Target, the Tol-pal system-associated acyl-CoA thioesterase from Alphaproteobacteria: MSLPALDDRNFDADRQHWIEVRVYYEDTDFTGMVYHANYLRFFERGRSDCLRDAGVSHQDLLNREDPAAFTLTRVAVDYKRAAKVDDLLQIRTRYLGLDGPRFLFRQACLRDGNLIAEGEITAVMIHADGRPRRPVREMMDTLAAFRWTGADG

Starting design, an 80-residue minibinder: MSEFKDVKAKMIGYKDGLLILEINGEERRFRVLRLDVYLDGRYVFEVEDAETGEKLRFELTKEELEEFDQAVEQQYAEEQ

The predicted pose of the binder on its target:
């Protein structure tokens, strides 16, 4: 299965964000199978691109008078199938909204429409010194327009 | 409900998509079912023995996982 129809920001009709990732040997063990921890890197690329495409600039956050950044509080990945060198993977990102100060995402890694791995991600904003902070209002408002519209998170 | 037994394990290899663990001096091969990563640096693995289906849970620190990743890279270089 190829990617669904995407707008110019790489979002589909349900506000799911998509990127493609080619698996190279650097992503795998010596037998060509993707290391389980490396799926976290694929998901991170998906989230970073999703935020940027939605209009959330990491540099703008860092350039504030009160600098802010995202950090993860938890990532959980369920593995269904293995990915191999030369695979073309689709990384789907759903922004689910806020739970208090926490930004919630659900991500999937697919190959030809088959689920390879699925991730549950929780992030918060922090000050430059690492202390947790309330979400930056402008970023909350920016992301709200890109909240996934599906039946469940 | 936890079907997974908590064990201490050393990650010693990764081959054919299976994680090779040393548990009580024995090498066993596992499918990784789930990985939870926490802010405090804990990596919690839930795995299934590829031969017996036994479900185990073990934890590594970030440092331990990095040591394993380096060992895998070295093994790959030696086999080229």
């Amino acid at each position: 299965m190829s990617l669904p129809a995407l707008d110019d920001r790489n979002f589909d009709a349900d506000r799911q964000h998509w990127i493609e990732v080619r698996v190279y040997y650097e992503d795998t063990d010596f037998t060509g199978m993707v290391y389980h921890a490396n799926y976290l890197r694929f998901f991170e690329r998906g989230r970073s691109d999703c935020l940027r495409d939605a209009g959330v600039s990491h540099q703008d956050l860092l350039n504030r008078e009160d600098p802010a950044a995202f950090t993860l509080t938890r990532v959980a990945v369920d593995y269904k199938r293995a990915a191999k060198v030369d695979d073309l993977l689709q990384i789907r990102t759903r922004y689910l909204g806020l739970d208090g100060p926490r930004f919630l995402f659900r991500q999937a890694c697919l190959r030809d429409g088959n689920l390879i791995a699925e991730g549950e991600i929780t992030a918060v904003m922090i000050h430059a010194d690492g202390r947790p902070r309330r979400p930056v209002r402008e970023m909350m408002d920016t992301l709200a327009a890109f909240r996934w519209t599906g039946a469940d998170g | 409900m936890s079907e997974f037994k908590d064990v201490k394990a050393k990650m010693i290899g990764y081959k054919d998509g299976l994680l090779i663990l040393e548990i009580n001096g024995e090498e066993r091969r596992f499918r990784v079912l789930r990985l939870d990563v926490y802010l405090d640096g804990r990596y919690v693995f839930e795995v299934e023995d590829a031969e017996t289906g036994e479900k185990l849970r073990f934890e590594l620190t970030k440092e331990e996982l990095e040591e394993f990743d380096q060992a895998v890279e070295q093994q790959y270089a030696e086999e080229q």

The site has two parts. One is a target strand running from Leu72 to Tyr79, which pairs backbone to backbone with the binder's third strand. The other is a stretch of loop and helix from target Tyr25 to Leu40, where the rings of Phe30 and Tyr35 meet the binder's first strand and its helix.

All structures and binding effects here are computed, not measured. Each variant is made from the running best and compared with it, and its mutations are kept only if it ranks higher.

R34L, on the binder's third strand, is predicted to be tolerated. Arg34 forms a salt bridge with target Asp78 but also sits near the positive charge of target Arg74. Leucine still rests against Asp78 and removes both the attraction and the repulsion, which may roughly cancel. Arg34 stays.

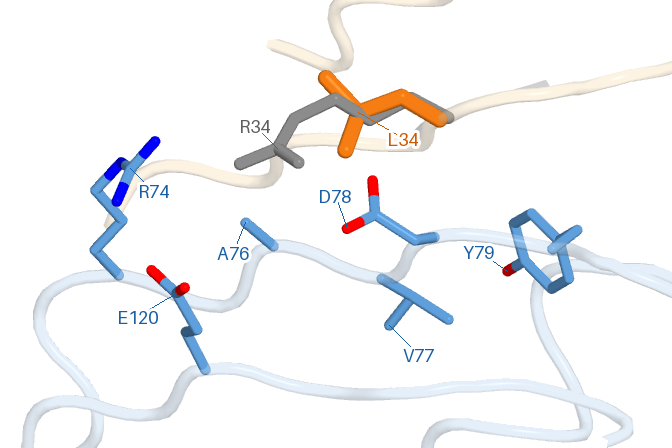
R34L beside target Arg74 and Asp78, with the old side chain in gray, the new one in orange and target residues in blue. Only one of the repeated predictions is pictured each time, with dashes for its possible hydrogen bonds; a bond that most other predictions lack is treated as absent in the text.

L39K, in the loop after that strand, leaves the ranking about the same. Either side chain lies against target Thr73, and the backbone hydrogen bond to that residue persists. Lysine's long aliphatic stem can probably stand in for leucine here.

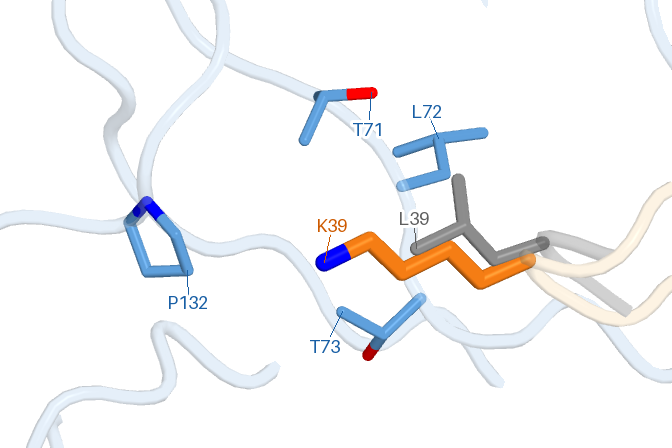
L39K next to target Thr71, Leu72 and Thr73.

K15H, on the first strand, is expected to enhance affinity and becomes the running best. Lys15 leans on target Phe30, whereas histidine only grazes target Asp29 and Thr31. These contacts do not explain the gain.

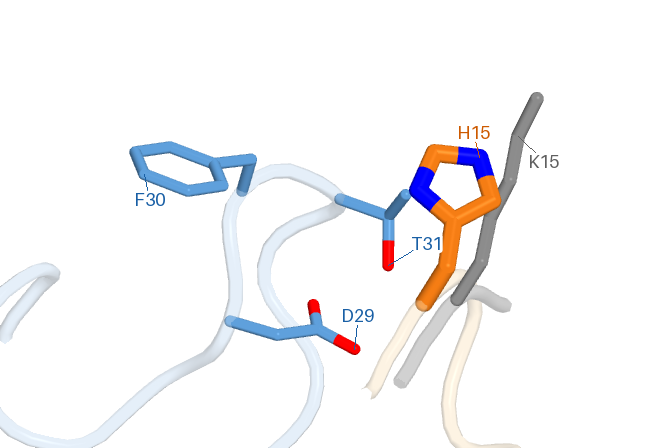
K15H with target Asp29, Phe30 and Thr31.

H15N with Y76I makes no appreciable difference to the ranking, so neither is kept. Asparagine, like histidine, only brushes the target loop. On the binder's helix, Tyr76 contacts target Phe30, while isoleucine contacts target Asp29 instead.

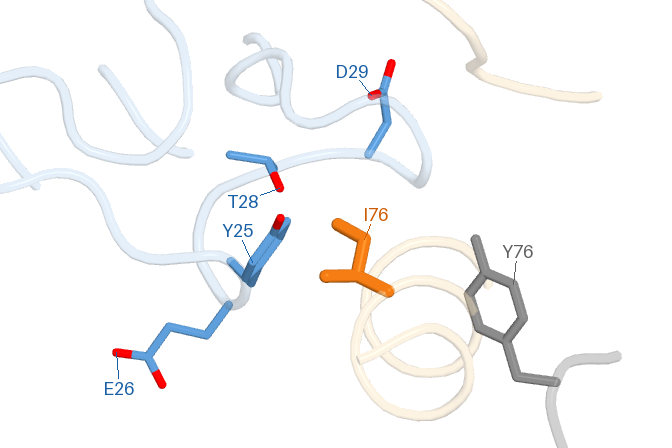
Y76I near target Tyr25, Glu26, Thr28 and Asp29, with the old binder laid onto the new pose.

L33M with R34A is predicted to be severely damaging. Both sit on the pairing strand, where Leu33 shares a backbone hydrogen bond with target Tyr79 and Arg34 bridges to target Asp78. The variant cannot be placed reliably on the target, so there are no new contacts to interpret, and the blame cannot be assigned to either mutation.

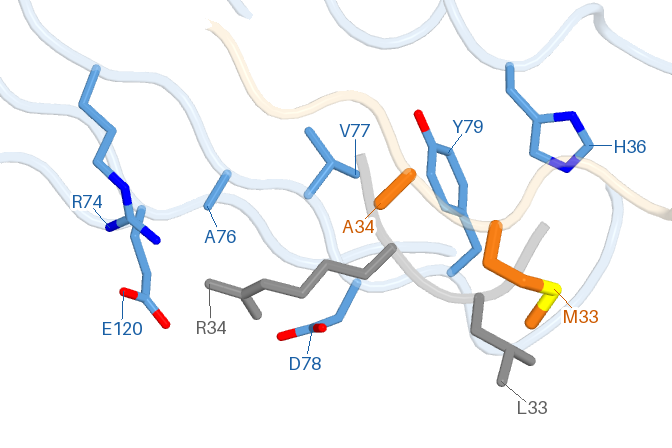
L33M and R34A laid onto the earlier design's pose, near target Arg74, Asp78 and Tyr79.

F45Y with E79H ranks far higher, and both are carried forward. Phe45, on the fourth strand, has no steady target contact, but tyrosine packs against target His36 and hydrogen bonds to it. Binder position 79 makes no consistent contact before or after. Elsewhere, binder Tyr14 gains a hydrogen bond to the backbone of target His36, binder Val72 meets target Tyr35, and binder Glu73 forms a salt bridge with target Arg41. The added hydroxyl is a plausible cause, since it gives the ring a polar anchor, but F45Y is not tested alone.

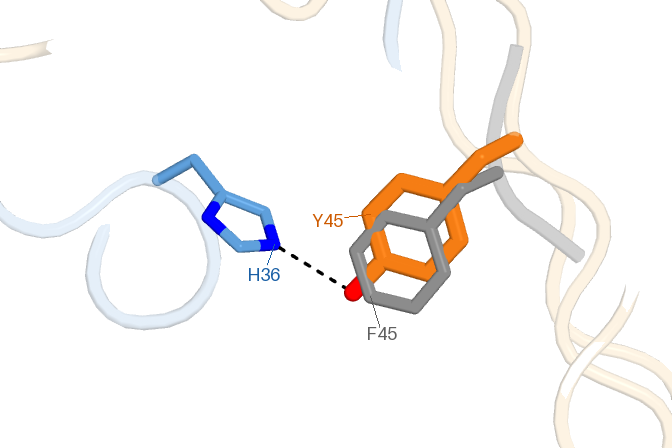
F45Y and target His36.

Y76F is predicted to be tolerated, without any advantage. Tyr76 now lies against target Tyr25, Glu26 and Phe30, while phenylalanine only skims Phe30. Binder Arg34 also loses a salt bridge to target Glu120, and binder Gln75 leaves target Phe30. The unchanged ranking suggests that these contacts contribute little here.

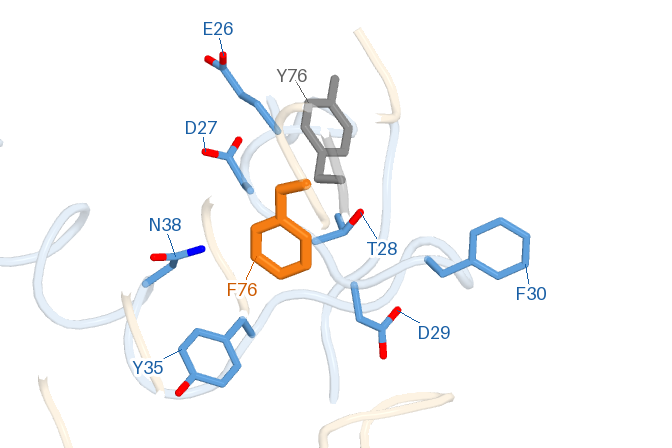
Y76F beside the target stretch from Glu26 to Phe30.

L35A, in the middle of the pairing strand, is expected to reduce affinity sharply. Alanine keeps both the backbone hydrogen bond to target Val77 and the contact with target Tyr79. Binder Tyr14 stops packing against target His36, while binder His79 picks up target Phe30. These shifts hardly account for so large a drop, although leucine's bulk may fill space that supports the surrounding interface.

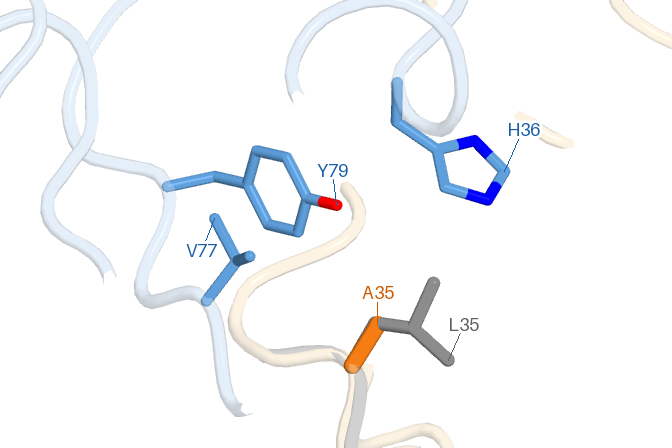
L35A among target His36, Val77 and Tyr79.

D36I with Y76K is predicted to be advantageous and gives the new running best. Ile36 gives up the aspartate's salt bridge to target Arg74 and packs against that residue and target Ala76; its branched side chain also suits a strand. Lys76 trades the tyrosine's packing on target Tyr25 and Glu26 for hydrogen bonds to their backbones and that of Thr28, and lies along target Asp29 and Phe30. An amino group is a natural partner for the carbonyls exposed where a short helix ends. Binder His79 gains contact with target Phe30, and the bridge from binder Glu73 to target Arg41 disappears. Either mutation, or both, could supply the benefit.

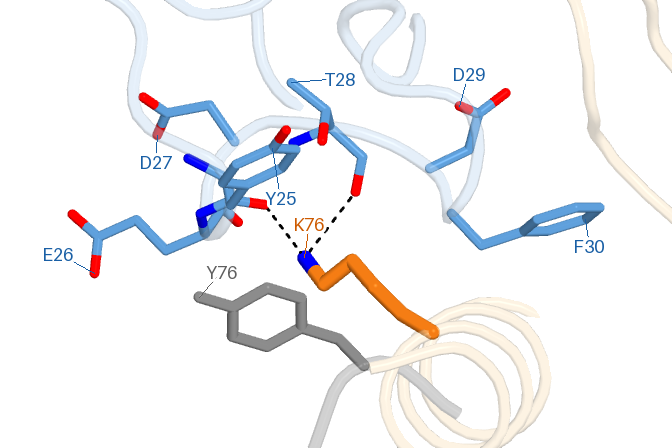
Y76K with target residues Tyr25 through Phe30.

Y14R with L35M ranks level with the running best and is not kept. Arg14 still touches target Asp29 and Tyr35, but loses the tyrosine's packing on target His36 and its hydrogen bonds to the backbones of Val34 and His36. Met35 reaches further than leucine, adding target His36 and Leu40, and binder Leu19 also meets His36. Binder His15, Asp16 and Lys76 shed some contact with the target. Gains and losses may be offsetting each other.

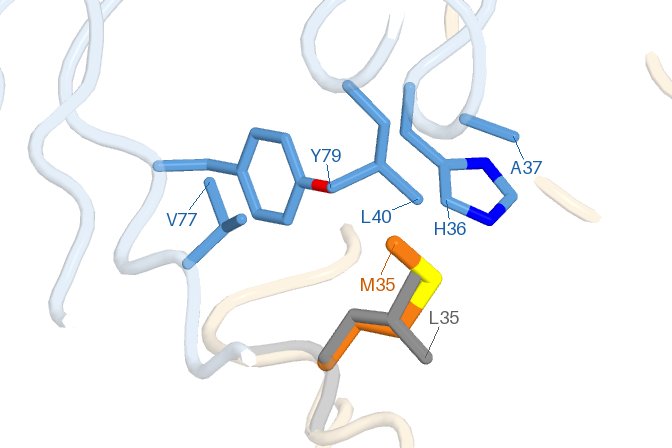
L35M near target His36, Leu40, Val77 and Tyr79.

L35Q with I36T ranks lower. The contacts look unchanged: Gln35 keeps the backbone bond to target Val77 and touches Tyr79, while Thr36 sits on target Arg74 and Ala76. Both replacements are more polar, so they may pay a cost for shedding water without earning new hydrogen bonds.

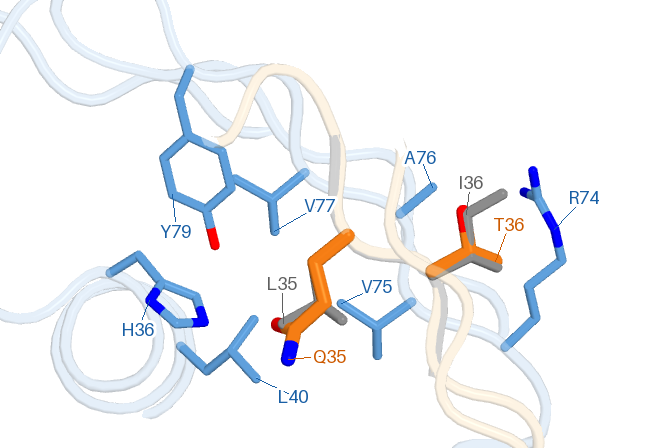
L35Q and I36T along the target strand from Arg74 to Tyr79.

R34L, tried on the current background, is expected to reduce affinity. Arg34 here forms salt bridges with target Asp78 and Glu120, and leucine retains only the packing on Asp78. The Glu120 bridge is a tempting explanation for the difference from the earlier attempt, but Y76F loses it without penalty. The safer inference is that this arginine's value depends on its surroundings, which now include Ile36 in place of an aspartate.

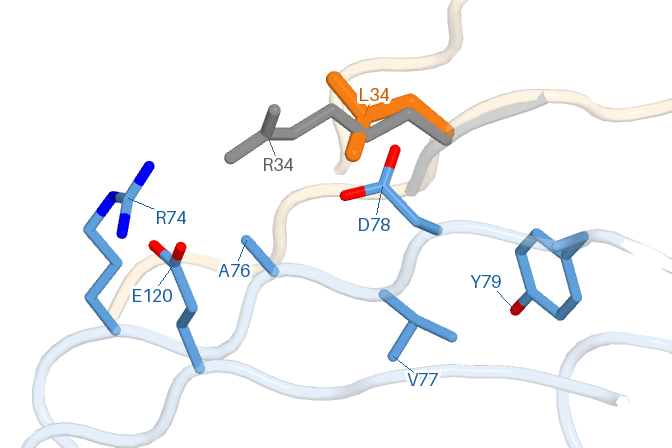
R34L with target Arg74, Asp78 and Glu120.

L35R with V37F is predicted to be damaging. The backbone pairing survives, and Phe37 adds packing on target Val75, but Arg35 leaves target Tyr79 for target Ala37. Binder Lys76 also loses its hydrogen bond to target Tyr25 while gaining contact with Glu26. A charge may be unwelcome in leucine's largely nonpolar niche, though the bulky phenylalanine could also be responsible.

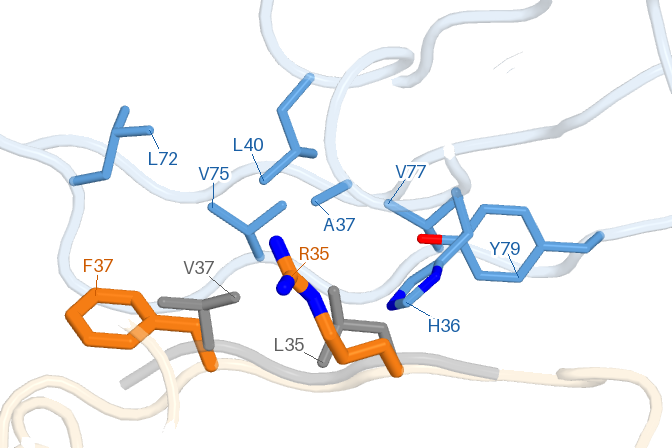
L35R and V37F near target Ala37, Val75, Val77 and Tyr79.

Combining Y14R with D69I lowers the ranking. Arg14 again lacks the tyrosine's hydrogen bonds to the target backbone. On the binder's helix, Ile69 touches target Tyr35 but cannot hydrogen bond to it as Asp69 does, and binder His15, Val72 and Lys76 lose packing on the target loop. Since Y14R is tolerated alongside L35M, suspicion falls on D69I, unless methionine compensates for the arginine in that variant.

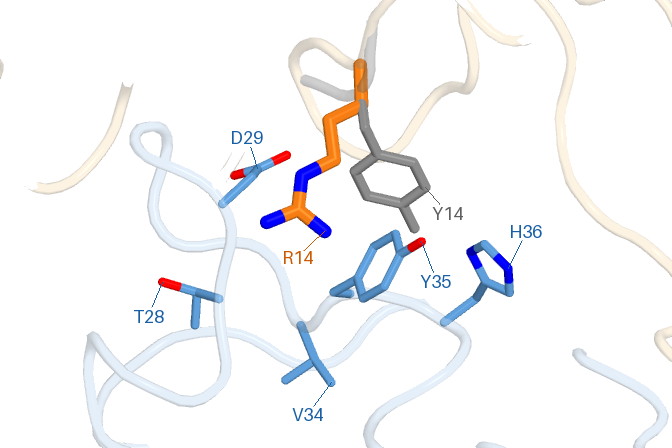
Y14R beside target Asp29, Val34, Tyr35 and His36.

H15K, a return to the starting residue, is predicted to be neutral, so histidine stays. Both side chains now rest on target Phe30, and binder Arg34 loses its bridge to target Glu120 at no apparent cost. Histidine's earlier advantage seems to depend on the background.

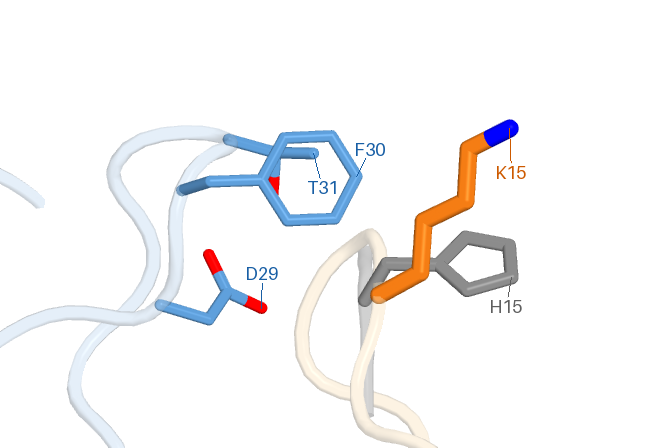
H15K next to target Asp29, Phe30 and Thr31.

H15E with L39A ranks higher, and both join the running best. Glu15 lies against target Phe30 just as histidine does, and Ala39 preserves the backbone bond and packing with target Thr73. The contacts offer no reason for the improvement, though they show that binder position 39 can hold its place without a large side chain.

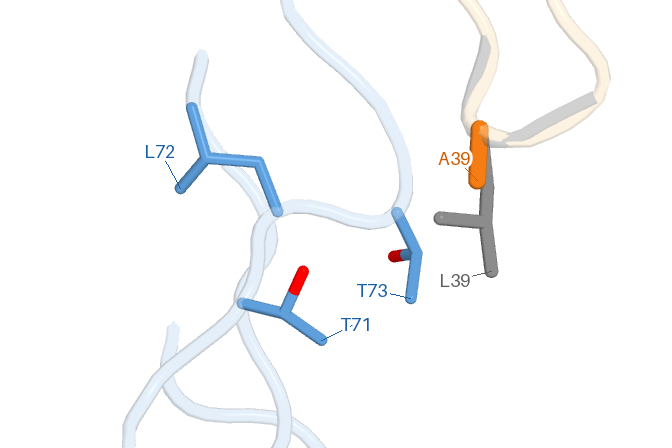
L39A beside target Thr71, Leu72 and Thr73.

L65Q, on the binder's helix, is expected to enhance affinity and is kept. Leucine scarcely reaches target Tyr35, whereas glutamine hydrogen bonds to it. This mutation comes alone, so it earns the credit, probably because an amide suits the tyrosine's polar groups better than a hydrocarbon does.

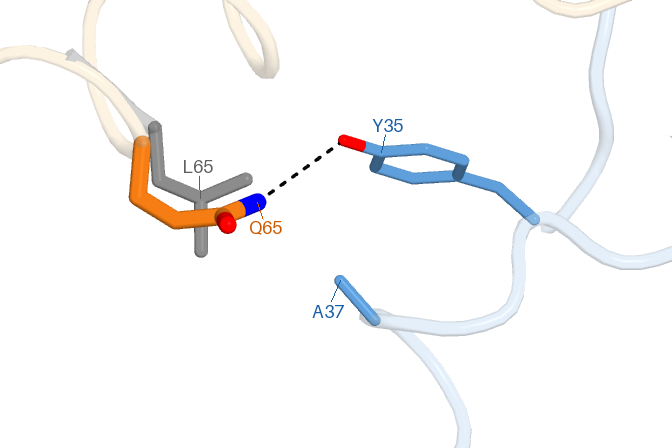
L65Q with target Tyr35 and Ala37.

L35F with D69E is expected to reduce affinity. Phe35 keeps leucine's contacts and adds target His36, Ala37 and Leu40, while Glu69 still touches target Tyr35 but loses the hydrogen bond. The longer acid may misplace its carboxylate, or the ring may crowd its niche. Either way, broader contact does not guarantee a higher rank.

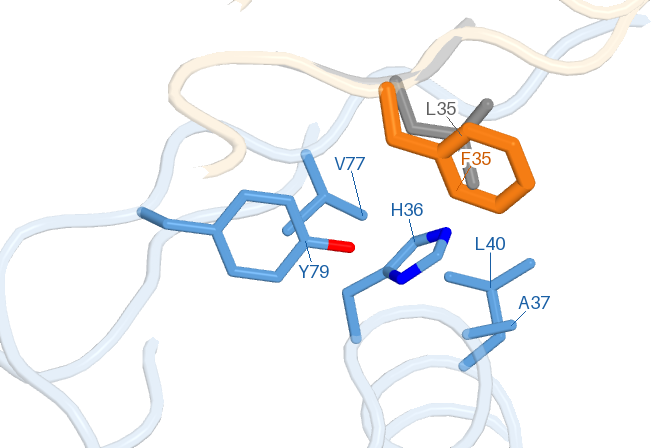
L35F among target His36, Ala37, Leu40 and Tyr79.

The overall best is the L65Q variant, which differs from the start by K15E, D36I, L39A, F45Y, L65Q, Y76K and E79H. It ranks far higher than the starting design, and its interface is predicted with confidence.

Its sequence: MSEFKDVKAKMIGYEDGLLILEINGEERRFRVLRLIVYADGRYVYEVEDAETGEKLRFELTKEEQEEFDQAVEQQKAEHQ

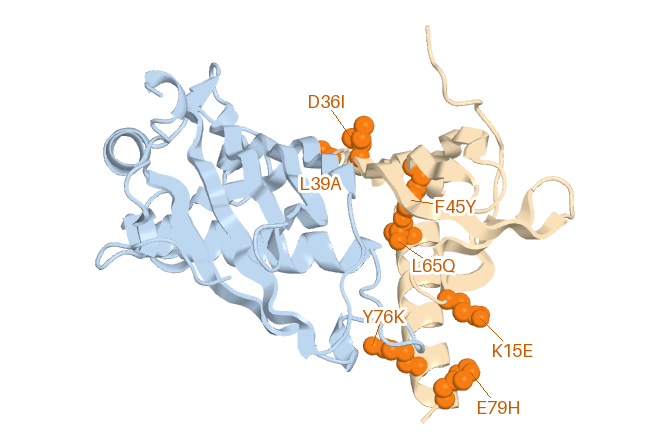
The final complex, with the target in pale blue, the binder in pale orange and the side chains that differ from the start as orange spheres.

For this target, the predictions favor a binder whose backbone pairs, through positions 33, 35, 37 and 39, with target Tyr79, Val77, Val75 and Thr73. Binder position 35 does best with a medium-sized hydrophobic side chain, leucine or perhaps methionine. Alanine there is strongly disfavored, and the variants carrying glutamine, arginine or phenylalanine rank lower, each with a second mutation. Beside it, the favored designs have Arg34 facing target Asp78 and Ile36 over target Arg74 and Ala76, while a small residue suffices at 39.

On the other half of the site, the predictions favor packing combined with well-placed hydrogen bonds. Binder Tyr14 and Tyr45 engage target His36, and binder Gln65 and Asp69 bond to target Tyr35, with binder Phe68 and Val72 packed around it. Binder Lys76 reaches the target backbone at Tyr25, Glu26 and Thr28, and binder positions 15, 75 and 79 cover target Phe30, with 15 accepting several polar residues. The changes to avoid are shrinking binder Leu35 or making it polar, removing Arg34 from the improved interface, and giving up the hydrogen bond from Asp69, which is absent in both lower-ranking variants that alter it.